User: The target is a DUF4442 domain-containing protein from Gammaproteobacteria, possibly one domain of it: MTANNRLHGIVKRINQLPGFARSRTLSLFFGRAVPFTGTVGIKIESLDENQCVISLSNKRRVQNHIGGVHAVASLLLAESATGFLVGLNVPDDKVPVIKTMRADYTKRAKGDMRVVASVTPEQQQRMKNDEKGEAPIQVTIHDAEDKEPITIEMIWAWTPKRR

The starting design is a 69-residue minibinder: SDEALTVLVLLAMLLEQDPDLSDEQEDQVFDFIFNLIDEEFSDEEEIYKSAKDYFKDFRKERKERKKKQ

Predicted complex (target, then binder):
Amino acid sequence: MTANNRLHGIVKRINQLPGFARSRTLSLFFGRAVPFTGTVGIKIESLDENQCVISLSNKRRVQNHIGGVHAVASLLLAESATGFLVGLNVPDDKVPVIKTMRADYTKRAKGDMRVVASVTPEQQQRMKNDEKGEAPIQVTIHDAEDKEPITIEMIWAWTPKRR
Amino acid sequence: SDEALTVLVLLAMLLEQDPDLSDEQEDQVFDFIFNLIDEEFSDEEEIYKSAKDYFKDFRKERKERKKKQ
């Protein structure tokens, strides 16, 4: 049984582009599809059905009062990475919804921020086959010094679309 | 297909932002565009010709803008 995911089809096409054009095209697409991510300036470094890597430049529009990336912008980065990834895996007849966002801010983040999110094949099969469910999505965030200043938990759910 | 059209529109939007591409990068992007058109629209003669002509003109216009610089 095949499940339709239009978003995945578009991303597969974009990933056939020459390497230098992929990130910019992905970022343009998702920045317009999810306007908040476009407004914040999230850059999609890479995205496929298994992994999402995104980054955010430490520019004034996303800074806190001491010049670092705002704590909420960092959380948005993690929510976006996990959300894009879940969106590529959950069939079009279902809607993904964030259930839990938890962040522990253990160190001061310095400079630009980078997030990596991933899913397992078992999680992909559940998203594809189960009418509804939930899954914790692996996600890590690193600052410009490659330190992990925030530990993050993201749990996504999916439920059928209304008829 | 709707997915192919979406990607073509995205590439038109990307090129409209006037990115600083090398001649090689420019060629790679347009090669991809024309291959996608050939793959997806060769059976729809009017759309095929319209899409190819549009991106040929777009490529020409970009080269003319670079000459002004």

Where do they meet?

Expert: On a mostly helical part of the target, where hydrophobic I10, L17, F20, L28 and F29 lie among R6, R13, R24 and R32. The binder covers it with its first two helices and the loop between them. Every structure and outcome here is computed, and none is measured.

User: If we swap in P19D+Q25E+Y54F, does the binder hold the target any differently?

Expert: Yes, its predicted hold weakens. Binder positions 19, in the loop, and 54, in helix 3, make no lasting target contact before or after. In helix 2, E25 lies against target F20, as Q25 does. A charge beside that ring may be unfavorable, but this trial cannot separate the mutations. The starting design remains the current lead.

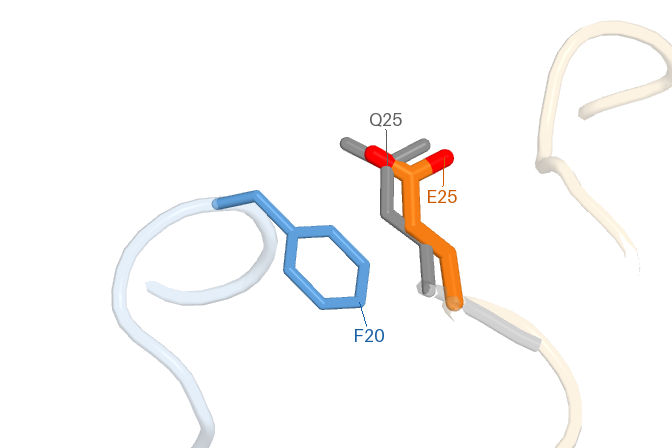
Q25E beside target F20, with the old side chain gray, the new one orange and the target blue. Only one of the repeated predictions is pictured each time, with dashes for its possible hydrogen bonds; some don't hold up in repeat predictions, and the text doesn't count them.

User: Should I worry about what F32L does to binding?

Expert: Yes, binding is predicted to worsen. F32, in binder helix 2, rests on target Q16 and L17, whereas leucine meets target P18 instead. Binder L36 also loses target R13, although binder L21 picks up target R24. The broad aromatic ring probably covers this patch better than leucine can.

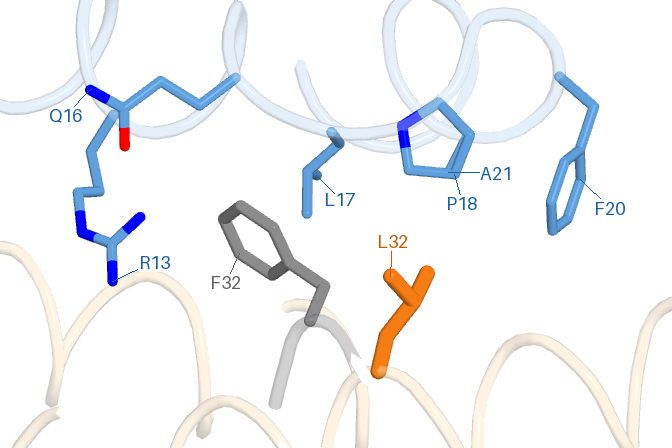
F32L among target R13, Q16, L17 and P18.

User: Is binding increased, decreased or unchanged by Q25F?

Expert: Sharply decreased, in the prediction. Binder Q25 lies against target F20, and with phenylalanine there the binder has no reliable placement. Pairing two rings sounds attractive, but binder L21, Q28 and V29 already surround that target side chain, so there may be no room.

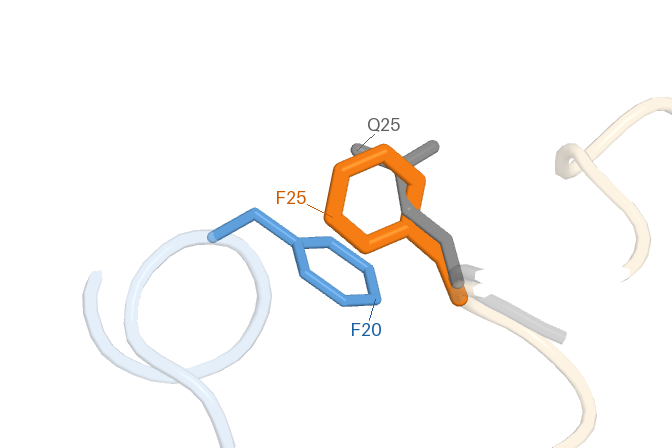
Q25F beside target F20.

User: Does E3K+L10A+E40R count as a gain-of-binding variant?

Expert: No, predicted binding falls steeply, and no dependable complex emerges. In the current lead, helix 1 sets E3 against target G9 and I10, and L10 against target T25, L28 and F29, while E40 in helix 2 forms a salt bridge with target R13. The variant trims a hydrophobic side chain and reverses two charges facing an arginine-rich surface. Repulsion is plausible, though no single mutation can be blamed.

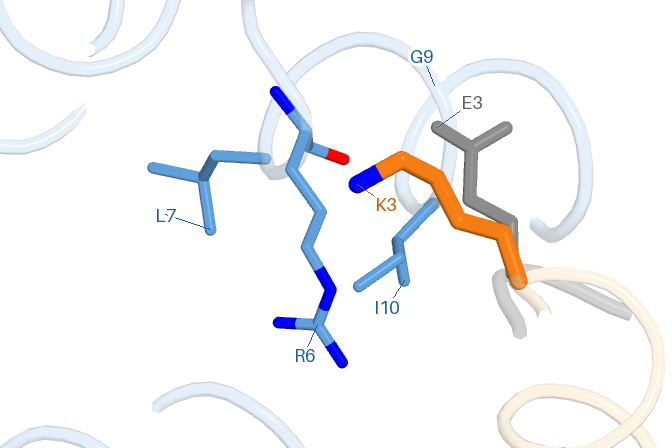
E3K laid onto the earlier design's pose, near target R6, G9 and I10.

User: Does swapping in L10G+L14I+F32Y change the hold?

Expert: Yes, the modelled hold is far weaker, and the new contacts are too uncertain to read. Beforehand, binder L10 and L14 together cover target R24, T25, L28 and F29, and binder F32 covers target Q16 and L17. Glycine removes a side chain and tends to loosen helices, isoleucine branches closer to the backbone, and tyrosine adds a hydroxyl. Disturbing helix 1 is a reasonable but unproven explanation.

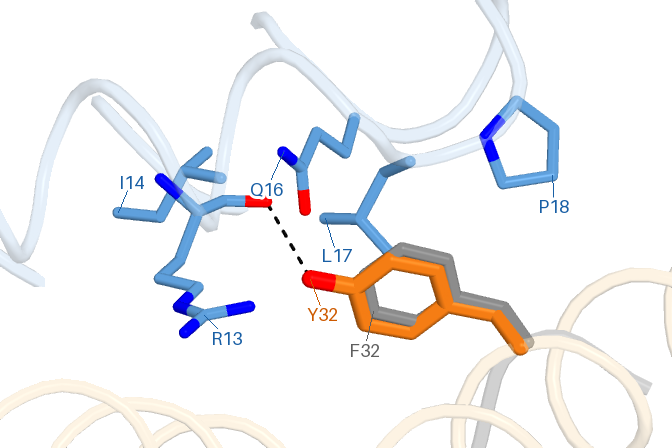
F32Y among target R13, Q16 and L17.

User: Is E26D any cause for concern?

Expert: No, it is predicted to enhance binding, and it becomes the current lead. Position 26, in binder helix 2, has no persistent target contact with either acid. Binder E3 gains a contact with target R6, but the contacts do not explain how shortening residue 26 helps.

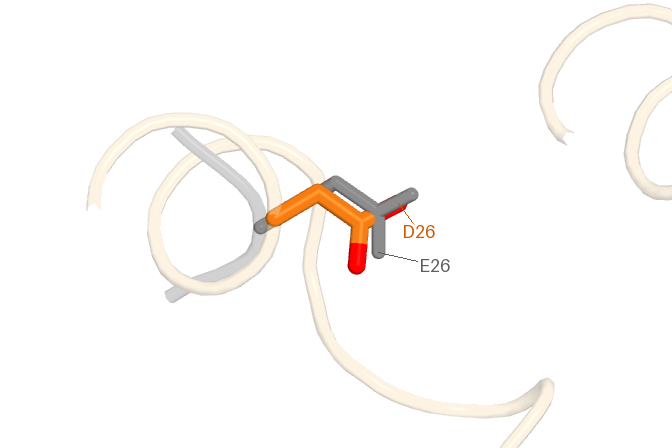
E26D, with no target residue close enough to draw.

User: How would you classify the effect of E3Q+L10T+L21F?

Expert: Predicted binding is increased, and all three join E26D in the current lead. Binder Q3 keeps the glutamate's contacts with target R6, G9 and I10. The smaller T10 keeps target T25 and F29 but lets go of L28, and F21 in the binder loop takes over leucine's contact with target F20.

Elsewhere, binder D2 gains a salt bridge with target R6, and binder V7 reaches target I10 and I14. Binder L14 loses target T25, and binder D18 loses a salt bridge with target R24. Aromatic pairing from the loop or a reseated helix 1 could account for the gain, but neither is tested alone.

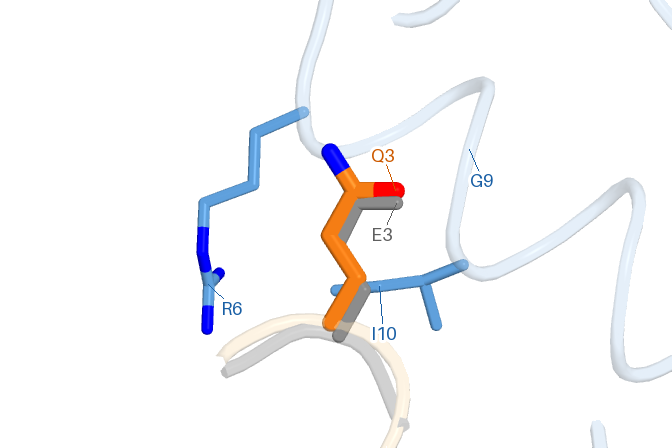
E3Q near target R6, G9 and I10.

User: Should M13W be considered a gain of binding?

Expert: No, the prediction is about neutral, so M13 stays. Both methionine and tryptophan lean on target R32 from binder helix 1. An indole ring can stack well with arginine, but here the extra bulk finds no new partner.

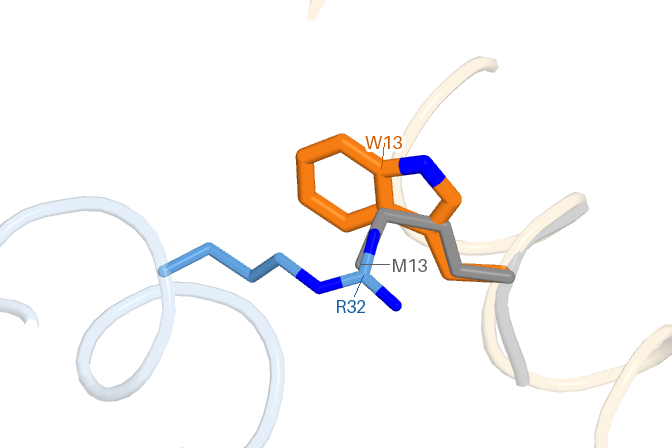
M13W beside target R32.

User: With D2Q+V7Q+Q17W, does the binder hold on any differently?

Expert: Yes, it is predicted to hold far less well, with no trustworthy bound arrangement. All three sit in binder helix 1. In the current lead, D2 pairs with target R6, V7 nestles against target I10, R13 and I14, and Q17 hydrogen-bonds to target R24 and touches target L28. Losing the charge, putting an amide against isoleucines and adding a bulky ring could each contribute.

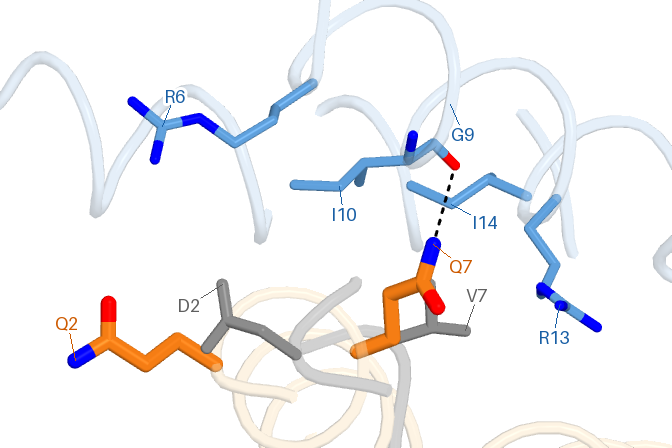
V7Q and D2Q near target R6, I10, R13 and I14.

User: Should I be uneasy about T10V+L14E+Q17V?

Expert: Yes, binding is predicted to worsen greatly, and the binder cannot be placed with confidence. Before the change, binder T10 touches target T25 and F29, while binder L14 and Q17 both meet target R24 and L28. Valine resembles threonine in shape, but at 17 it cannot make glutamine's side-chain hydrogen bond. Glutamate at 14 may bury a charge against target L28, a cost that a nearby arginine need not repay. Their separate effects remain unknown.

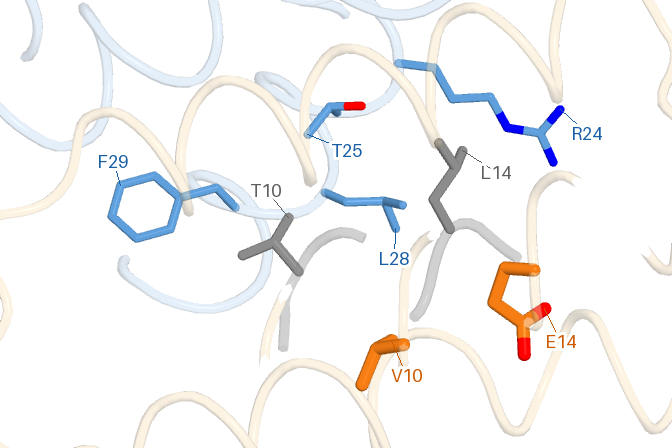
T10V and L14E laid onto the earlier design's pose, near target R24, T25, L28 and F29.

User: Does T10V+F21W+F32Y leave binding increased, decreased or unchanged?

Expert: Roughly unchanged in the prediction, so the current lead stands. Binder V10 keeps target F29 and trades T25 for L28. Binder W21 touches target A21 as well as F20. Binder Y32 stays on target Q16 and L17 and hydrogen-bonds to the backbone of target R13. That arginine also gains a hydrogen bond from binder Q3 but loses binder L36 and E39, while binder L14 regains target T25.

Gains and losses may cancel. Since T10V and F32Y are tolerated here, their companions look the likelier causes of the earlier drops.

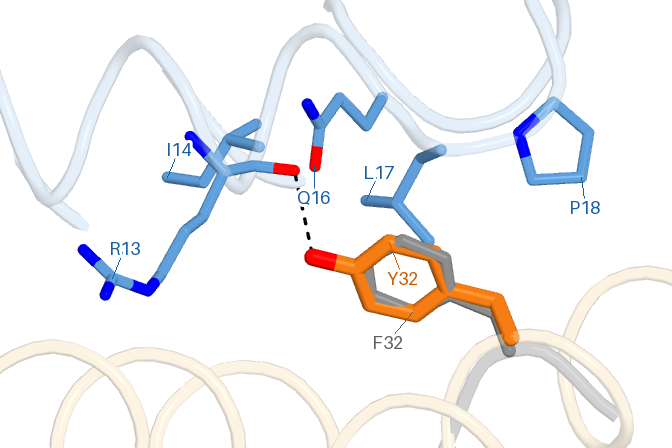
F32Y among target R13, I14, Q16, L17 and P18.

User: Is V7S+L11K+L36G a gain-of-binding variant?

Expert: No, it shows a large predicted loss and no credible docking position. In the current lead, V7 and L11 of helix 1 cover target I10, R13, I14 and L17, and L36 of helix 2 lies along target R13. Replacing them with a small polar residue, a positive charge and glycine probably dismantles the hydrophobic middle of the interface, though each one's share is unclear.

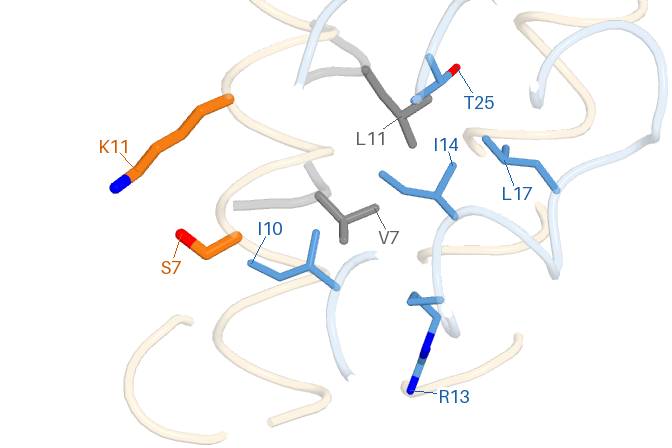
V7S and L11K laid onto the earlier design's pose, near target I10, R13, I14 and L17.

User: Need I worry about D18S?

Expert: No, binding is expected to improve, and the current lead takes it on. In the binder loop, D18 has no stable target contact, whereas S18 hydrogen-bonds to target R24, and binder D20 gains a salt bridge to the same arginine. Binder Q17 gives up its hydrogen bond there, and binder V7 loses target I14. A small neutral side chain may let the loop present its neighboring acid more effectively.

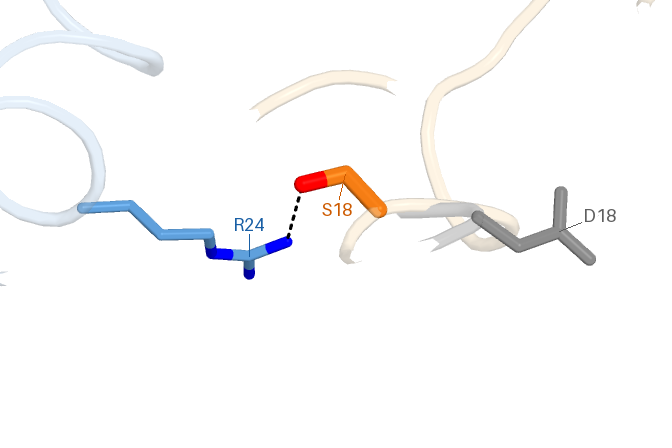
D18S beside target R24.

User: How does D23P+D31N+D43S classify?

Expert: Essentially unchanged in predicted binding, so it is not carried forward. Binder positions 23 and 31, in helix 2, and 43, in the following loop, have no sustained target contact in either form. Binder M13 loses target L28 at no evident cost. These acids seem dispensable, perhaps because none pairs with a target arginine.

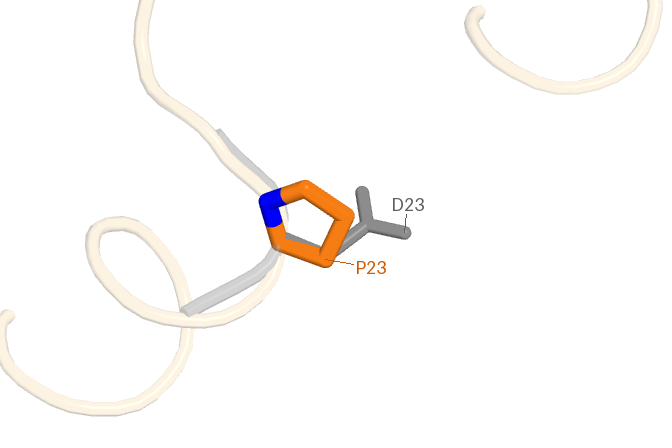
D23P, with no target residue near enough to show.

User: Would you call V29I a gain of binding?

Expert: No, computed binding is about the same, and V29 stays. Either side chain reaches target F20 from binder helix 2, and binder M13 again slips off target L28. The extra carbon appears to fit without adding anything useful.

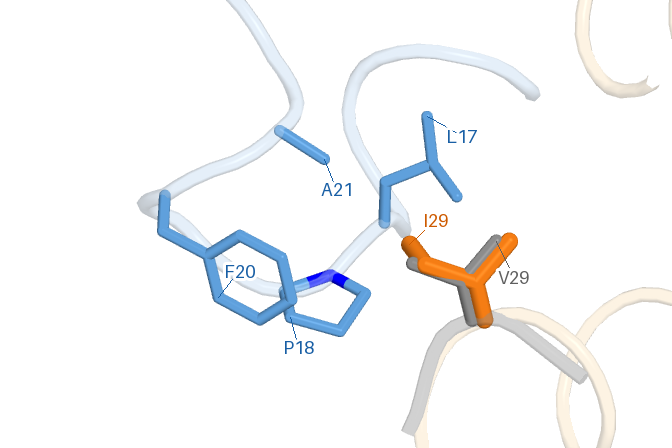
V29I near target L17, P18, F20 and A21.

User: If we swap in Q17N, does the hold change?

Expert: Not really, the predicted hold is much as before, so Q17 stays. At the end of binder helix 1, glutamine now only grazes target R24 and L28. Asparagine rests on target L28 and makes a backbone-mediated hydrogen bond with target R24, while binder T10 picks up target T25. These added contacts bring no clear benefit.

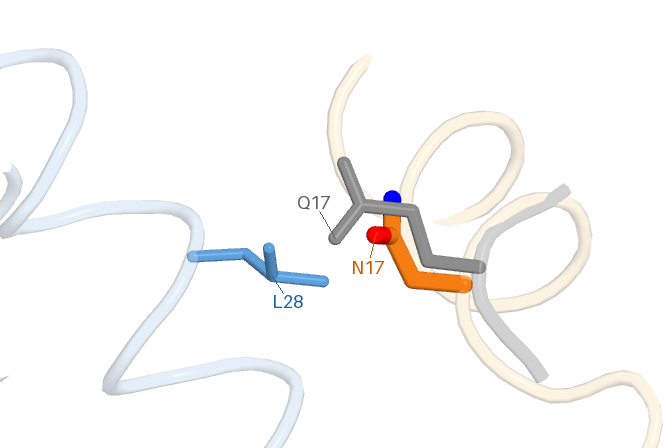
Q17N beside target L28.

User: Which design comes out best overall?

Expert: The one carrying E3Q+L10T+D18S+L21F+E26D, predicted to bind far better than the start, with a confidently modelled interface: SDQALTVLVTLAMLLEQSPDFSDEQDDQVFDFIFNLIDEEFSDEEEIYKSAKDYFKDFRKERKERKKKQ

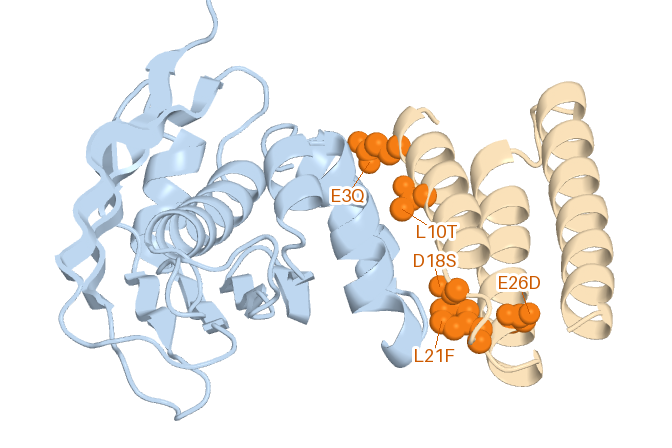
The whole final complex, with the target pale blue, the binder pale orange and the side chains that differ from the start as orange spheres.

User: What does this target want from a binder?

Expert: The predictions favor a hydrophobic middle, with binder V7, L11 and L14 covering target I10, L17 and L28, and an aromatic ring at binder 32 over target Q16 and L17. Threonine or valine at binder 10 can serve against target F29. Target F20 suits a surround of binder Q25, Q28, valine or isoleucine at 29, and an aromatic at 21, although the choices at 10 and 21 are only seen alongside other mutations.

Around that middle, they favor well-placed acids and hydroxyls for the arginines: binder D2 and T6 for target R6, binder E39 and E40 for target R13, and binder S18 and D20 for target R24. Aspartate at binder 26 helps for no clear reason.

They disfavor phenylalanine at binder 25, leucine at 32, and combinations that put glycine, charges or strongly polar groups in the hydrophobic middle or turn interface acids positive. Extra bulk at binder 13 or 29 brings no predicted gain.